Client: My target is a uracil-DNA glycosylase-like domain-containing protein, and my binder is a nanobody.

Target sequence: MQVFERFVFHNGNLYPGAIKPDSIDLKNKKMLLHERDGFNMNRIRKIAKLHPNSIWDPENADYGSLVDSVMLGFTHVTIDGWIELSKLKIAHALCKNAITKFSLNKSIESIIKRLELLKNEIQRPVLIIGFNPGDIQKFFDKIDLKLGKKYDWYIAPSVSNEKLSHNNINILGWCKSQQESLER

Starting nanobody: EVQLLESGGGEVQPGGSLRLSCAASGFTFSSAIMSWYRQAPGKQREWVSTIDDEGDAIYAESVKGRFTISRDNAKNTLYLQMSSLRAEDTAVYYCAKYEFEDDGDIAILYVYWGQGTLVTVKP

The predicted pose of the binder on its target:
């Protein structure tokens, strides 16, 4: 399980901290980057050159944003799990490293039903973004183990002290809360 | 060499229709995933529509219900039928061919572009 720093990319900088993308403090760091910069292709190209293996999460994570982000240099890009099934299928046919994203601001039961419909239609990586403390644990307590084994998971909790106790699921990465990033 | 040549652009009144064509050569057209993009003056290029090798199509929300992408594999030609045109549809329209490159554990997606065809919707 890999640990990821987590930032918002806005106006060419990383937040919290207004960190320049070329800062030495980011060297060799794995990152989840939330794009809130108006999808500026020139700035995306520059940060992708510096951090091509970061998980890139466009604000509007639809088909077009995914394809454009990959063309600009990111290798791992999110796509919203709620978009039309035909868009998801074509996106995953083109982009093997597409990461289907869900936020737990939607009901856990609806996300589980959606994941059941999507099995065998999308690539294995899924990003689950926590909304309230403890909802990551509730999600994995509710998902059937057979379905949970169909996917490989990136987990982005809402708070700095959140933990997950679960067996027999494949966790690719734990994405720190934004308050935890670059803390010892 | 991949070659893509768009045609069919021009001036049209609001609510009018146009059909764009893209003549393709230098690759196996029938197995390619093909797209239309557009670029309005002073704006970034944006995705419009994609059609896969089985003929299944997807659309940007701004054009859904008004534009239809299609392909003729016998003629190596991609089409975009545009109807109910609006001023905001004014742009240079580009045919695009995706090229997938697998470089180790990652997929790299390149795009070959045509030179574009201008569509102007009069105010």

How does this design sit on the target?

Consultant: All structures and binding changes here are computed predictions, unconfirmed by measurement. Numbering runs sequentially along each chain rather than following an antibody scheme.

The nanobody covers a largely helical surface. In CDR2, Ile58 nestles among target Tyr63, Ser86, Lys87 and Ile90. CDR3 reaches target Val67, Met71, Leu94 and Lys96, while framework Glu61 and Lys64 form salt bridges with target Lys87 and Glu84, respectively. Each nanobody variant is compared with the baseline, the best design so far.

Client: What does Phe100→Lys do?

Consultant: Phe100, in CDR3, grazes target Leu94 and Lys96. Predicted binding is weaker, so the baseline stays. No reliable pose emerges, leaving the cause unclear.

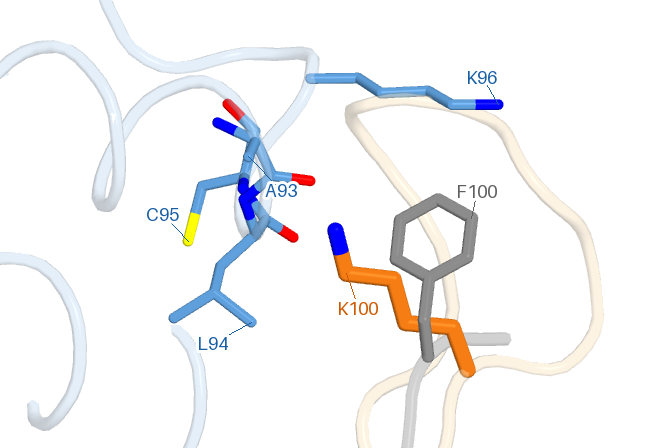
Phe100→Lys overlaid on the baseline pose near target Leu94 and Lys96, with the old side chain gray, the new one orange and target residues blue. Dashes in these pictures mark polar contacts in a single prediction; the text follows the consensus of the predictions, so the two can differ.

Client: And Phe100→Leu + Leu109→Thr?

Consultant: Alongside Phe100, this changes CDR3's Leu109, which lightly touches target Val67, Val70, Met71, Leu94 and Cys95. Predicted affinity falls sharply, with no dependable pose. Polar threonine may suit that greasy patch poorly, though either mutation could be responsible.

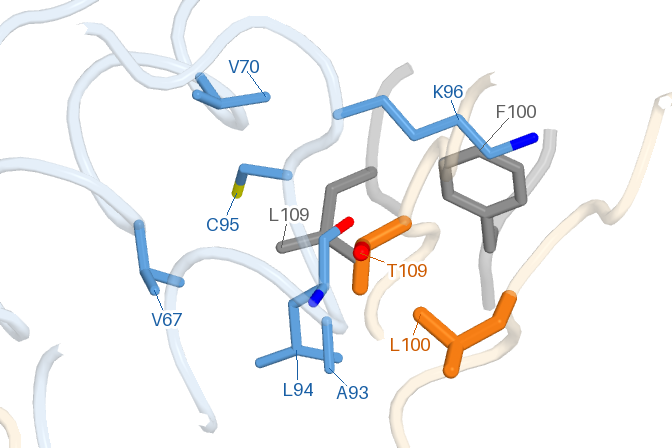
Phe100→Leu + Leu109→Thr on the baseline pose, near target Val67, Val70, Leu94 and Lys96.

Client: What about Asp102→Ser + Val111→Thr?

Consultant: Both are in CDR3, where Asp102 brushes target Lys96 and Val111 rests against target Met71. The predicted effect is strongly negative, and the placement becomes uncertain. Removing a negative charge near lysine and putting a hydroxyl against methionine could both be costly.

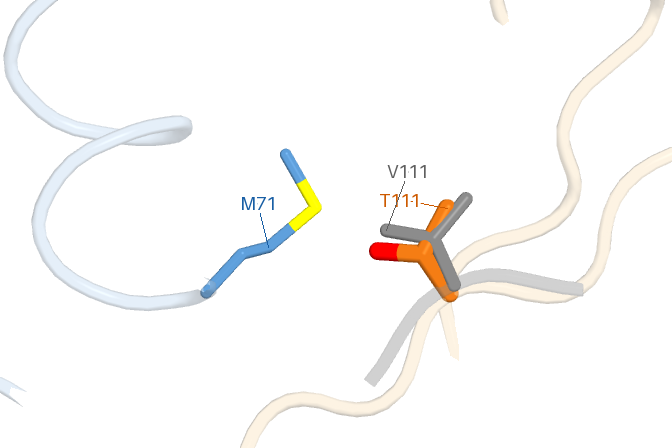
Val111→Thr on the baseline pose, beside target Met71.

Client: How does Asp56→Leu fare?

Consultant: Asp56, in CDR2, only just reaches target Ile90. Predicted binding is much stronger, and this becomes the baseline. Leu56 packs against target Ser86 and Ile90, and nanobody Glu54 gains a salt bridge to target Lys89. Leucine probably covers the hydrophobic Ile90 without the cost of stripping water from a charged group.

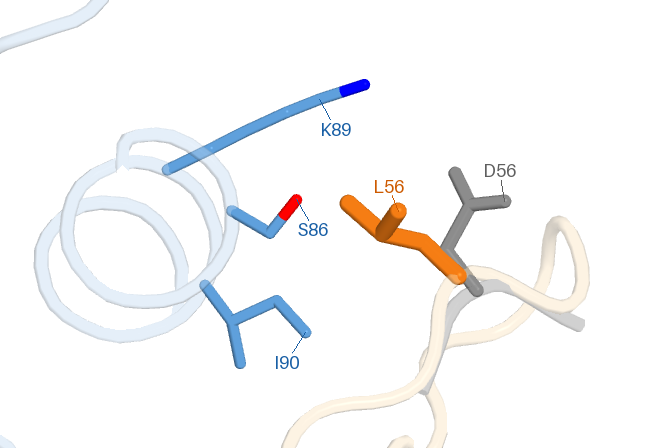
Asp56→Leu with target Ser86, Lys89 and Ile90.

Client: What happens with Ile58→Pro?

Consultant: Ile58 fills the space among target Tyr63, Ser86, Lys87 and Ile90. The mutation is predicted to weaken binding greatly, and no convincing pose remains. Proline restricts the backbone and lacks an amide hydrogen, so it may distort CDR2 as well as sacrifice packing.

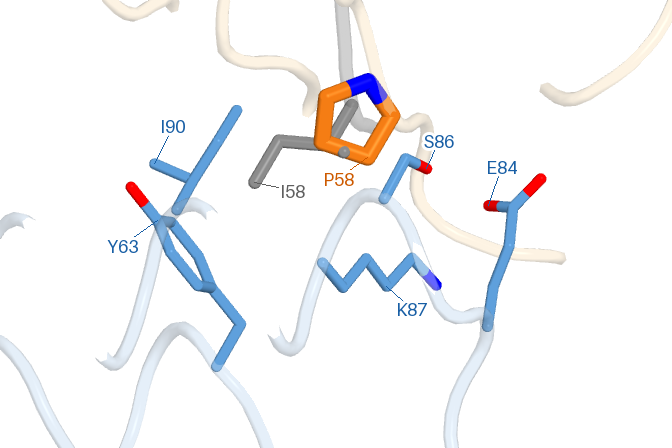
Ile58→Pro with target Tyr63, Ser86, Lys87 and Ile90.

Client: And Ile106→Thr + Val111→Ile?

Consultant: In CDR3, Ile106 skims target Thr75, while Val111 lies against target Met71. Predicted binding is essentially unchanged, so neither mutation is kept. Thr106 has no steady contact, and Ile111 still meets Met71. Nanobody Tyr98 gains a hydrogen bond to target Tyr63, but nanobody Tyr37 leaves Met71 and Glu54 loses its salt bridge. These changes may cancel out.

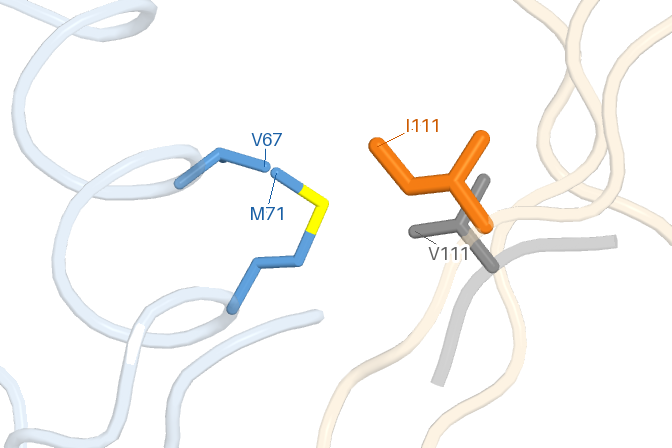
Val111→Ile with target Val67 and Met71.

Client: What of Ile58→Tyr + Leu109→Ile?

Consultant: Ile58 occupies its niche by target Tyr63 and Ile90, and Leu109 now leans on target Val70 and Met71. Predicted binding is greatly reduced, without a trustworthy pose. Tyrosine may be too bulky, or isoleucine's different branching may fit poorly at 109.

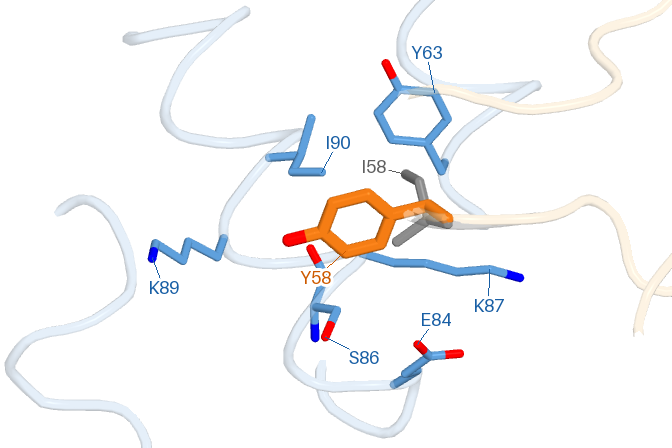
Ile58→Tyr on the baseline pose, near target Tyr63, Lys87 and Ile90.

Client: How about Tyr98→Ile + Ala107→Gln?

Consultant: Within CDR3, Tyr98 contacts target Val67 and Leu94, and Ala107 scarcely reaches target Thr75 and Asn97. Predicted affinity rises, so both mutations join Leu56 in the baseline. Ile98 keeps the Leu94 contact, while Gln107 hydrogen-bonds to the backbone of target Leu94 and lies against Cys95. Glutamine's longer reach and amide tip plausibly help, but its share cannot be separated from that of Ile98.

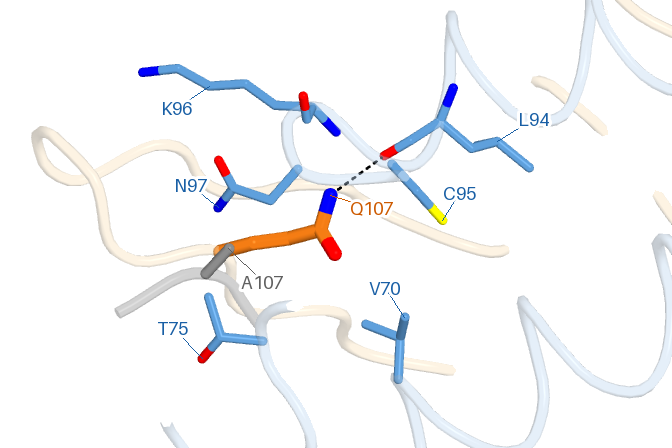
Ala107→Gln with target Thr75, Leu94, Cys95 and Asn97.

Client: What does Asp52→Ala do?

Consultant: Asp52, in CDR2, sits against target Ile90. The predicted effect is negative. Alanine still touches Ile90, but the salt bridge from nanobody Glu54 to target Lys89 disappears. Aspartate may help hold this loop in shape.

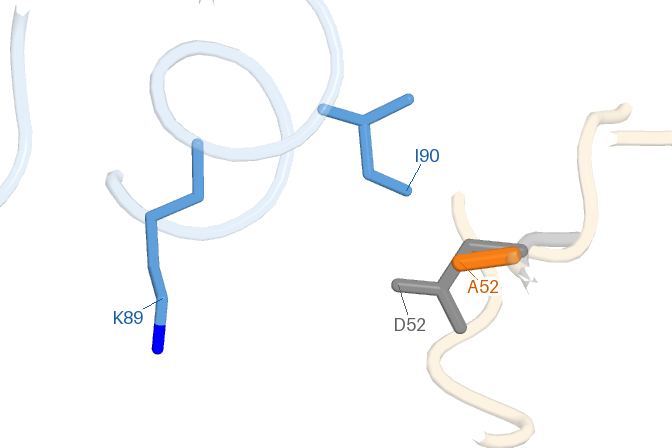
Asp52→Ala with target Lys89 and Ile90.

Client: And Leu109→Asp?

Consultant: In this baseline, Leu109 rests on target Val70. Predicted binding is far weaker, and the nanobody cannot be placed reliably. The likely problem is burying a charge against a hydrophobic surface.

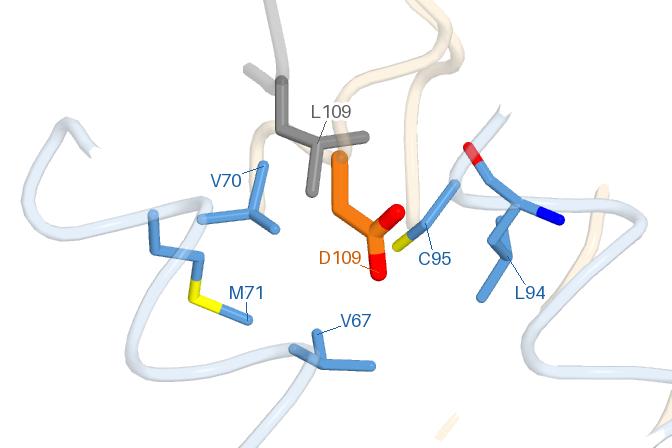
Leu109→Asp on the baseline pose, near target Val67, Val70 and Met71.

Client: What comes of Thr50→Asp + Leu109→Tyr?

Consultant: Thr50, in CDR2, both packs against and hydrogen-bonds to target Tyr63, and Leu109 touches target Val70. Predicted affinity falls steeply, with no clear pose. Aspartate could upset the fit against Tyr63, tyrosine could crowd the Val70 patch, or both.

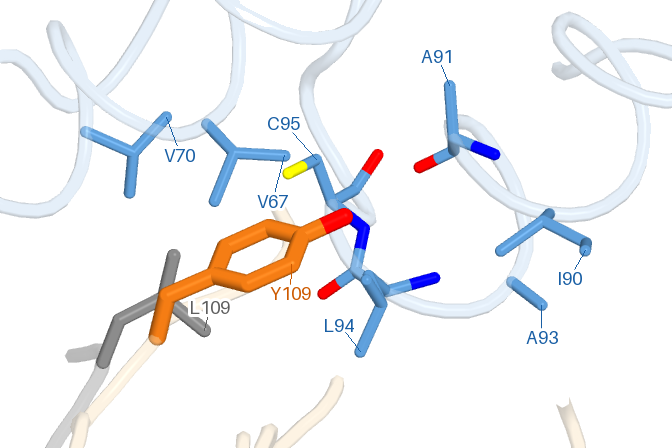
Leu109→Tyr on the baseline pose, near target Val67, Val70 and Leu94.

Client: How does Phe100→Lys + Ile108→Arg fare?

Consultant: Phe100 now lies against target Lys96, while Ile108, also in CDR3, has no consistent target contact. Predicted binding is improved, and both mutations enter the baseline. Lys100 hydrogen-bonds to the backbone of target Ala93 and packs against Leu94. Arg108 finds no steady partner, so contacts do not explain any part it plays.

Phe100→Lys alone is predicted to weaken the starting design. The difference may come from Arg108 or from the mutations kept in between, such as Ile98 and Gln107 in the same loop.

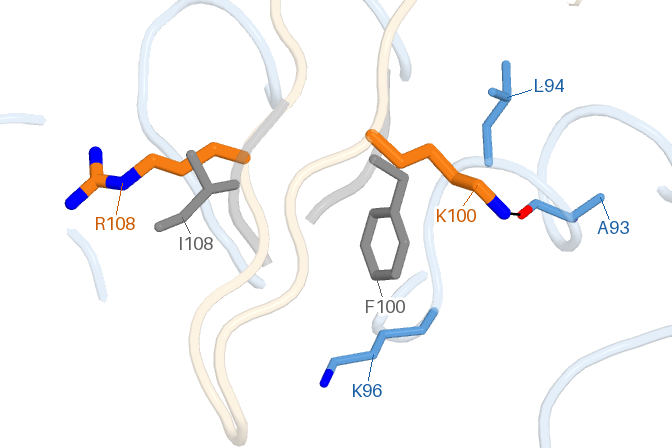
Phe100→Lys + Ile108→Arg with target Ala93, Leu94 and Lys96.

Client: What about Asp52→Ile + Leu109→Tyr?

Consultant: Asp52 meets target Ile90, and Leu109 now spans target Val67 and Val70. The pair is predicted to weaken binding severely, leaving no credible pose. Both variants containing Tyr109 fare badly, which fits crowding, but each carries another mutation that could be to blame.

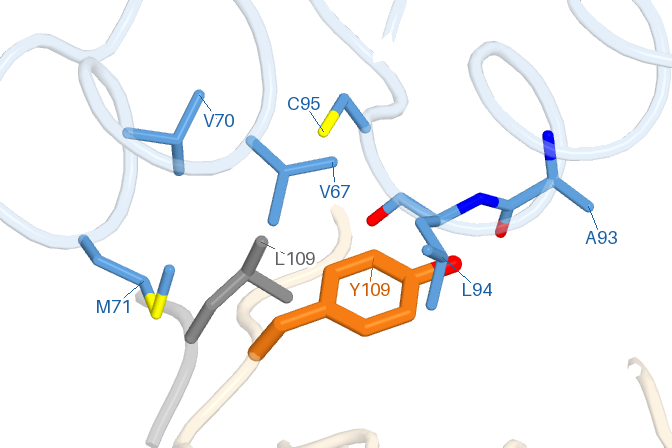
Leu109→Tyr on the baseline pose, near target Val67, Val70 and Met71.

Client: And Ile58→Phe?

Consultant: Ile58 still touches target Tyr63, Ser86, Lys87 and Ile90. Predicted binding is much weaker, and the pose is unresolved. Since phenylalanine is also hydrophobic, this suggests that the niche needs isoleucine's size and shape, in keeping with the proline and tyrosine variants.

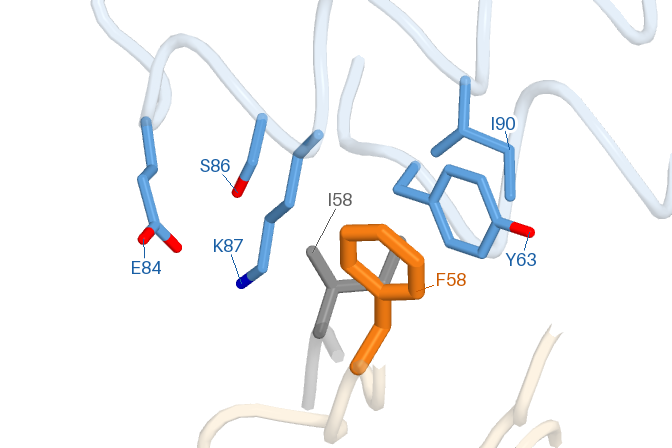
Ile58→Phe with target Tyr63, Ser86, Lys87 and Ile90.

Client: What happens with Asp52→Tyr?

Consultant: Asp52 is again resting on target Ile90. The predicted effect is large and negative. The nanobody adopts a different pose, with Tyr52 hydrogen-bonding to the side chain and backbone of target Asp135 and touching Lys138. The ring probably fits poorly in the original arrangement, and new contacts elsewhere need not mean a better design.

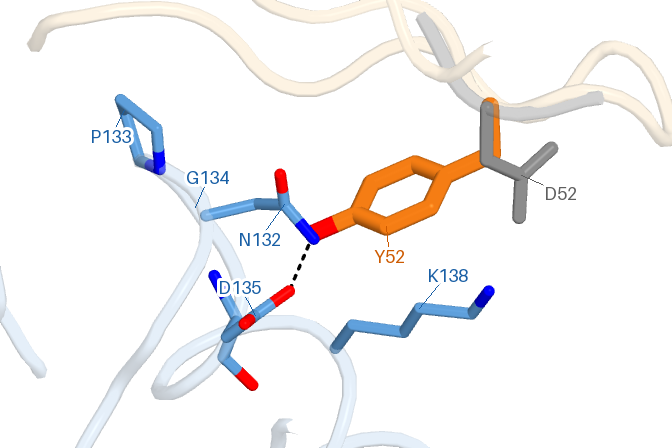
Asp52→Tyr with the baseline nanobody overlaid on the variant's pose, near target Asp135 and Lys138.

Client: How about Leu56→Glu + Gln107→Arg?

Consultant: Leu56 covers target Ser86 and Ile90. Gln107 now hydrogen-bonds to the backbone of target Leu94 and Lys96 and packs against Cys95 and Lys96. Predicted affinity falls a long way, and no reliable pose is found. Glutamate returns a negative charge to a position that seems to prefer a hydrophobic group, and arginine may forfeit the backbone bonds.

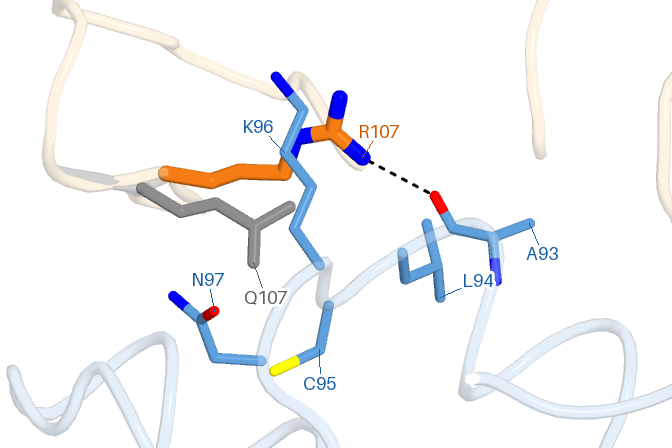
Gln107→Arg with target Ala93, Leu94, Cys95 and Lys96.

Client: And Gln107→Arg by itself?

Consultant: Gln107 starts with the same hold on target Leu94, Cys95 and Lys96. Predicted binding is reduced, so glutamine stays. Arg107 touches Lys96 but makes neither backbone bond, and nanobody Asp102 loses its packing and salt bridge with that lysine. Arginine's length and positive charge probably disturb this cluster. The loss is smaller than with the pair, suggesting that Leu56→Glu does harm of its own.

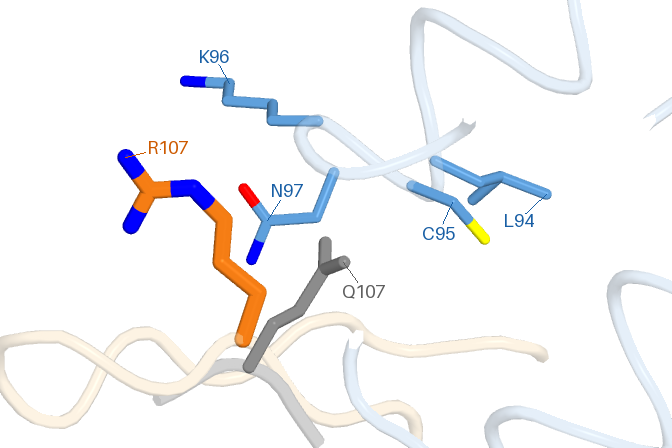
Gln107→Arg with target Leu94, Cys95, Lys96 and Asn97.

Client: Which design ranks best overall?

Consultant: The one carrying Asp56→Leu + Tyr98→Ile + Phe100→Lys + Ala107→Gln + Ile108→Arg. Its predicted binding is far stronger than the starting design's, and its interface is modelled with confidence.

Final nanobody: EVQLLESGGGEVQPGGSLRLSCAASGFTFSSAIMSWYRQAPGKQREWVSTIDDEGLAIYAESVKGRFTISRDNAKNTLYLQMSSLRAEDTAVYYCAKIEKEDDGDIQRLYVYWGQGTLVTVKP

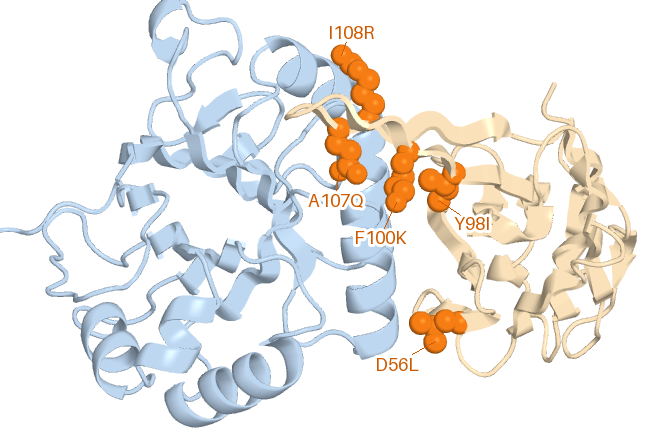
The whole final complex, with the target pale blue, the nanobody pale orange and side chains that differ from the start shown as orange spheres.

Client: So what does this target want from a binder?

Consultant: The predictions favor aliphatic side chains fitted to its helices. Nanobody Leu56 and Ile58, both against target Ile90, have the clearest support. Leu109 covers target Val67 and Val70, Ile33 and Ile98 meet target Leu94, and Val111 meets target Met71, where isoleucine also seems tolerated.

Around target Ala93 to Lys96, they favor polar groups: nanobody Gln107 and Lys100 bonding to the backbone, and Asp102 pairing with the target's lysine. Gln107 and Lys100 each arrive with a second mutation, and Lys100 appears to depend on its setting.

The best design also keeps Asp52 against target Ile90, Thr50 and Trp47 against target Tyr63, Gln44 bonded to the backbone of target Phe39 and Met41, and the salt bridges from its own Glu61 and Lys64, although no variant tests these framework positions.

The predictions argue against negative charge at nanobody positions 56 and 109, proline or aromatic rings at 58, alanine or tyrosine at 52, arginine at 107 and, less certainly, tyrosine at 109.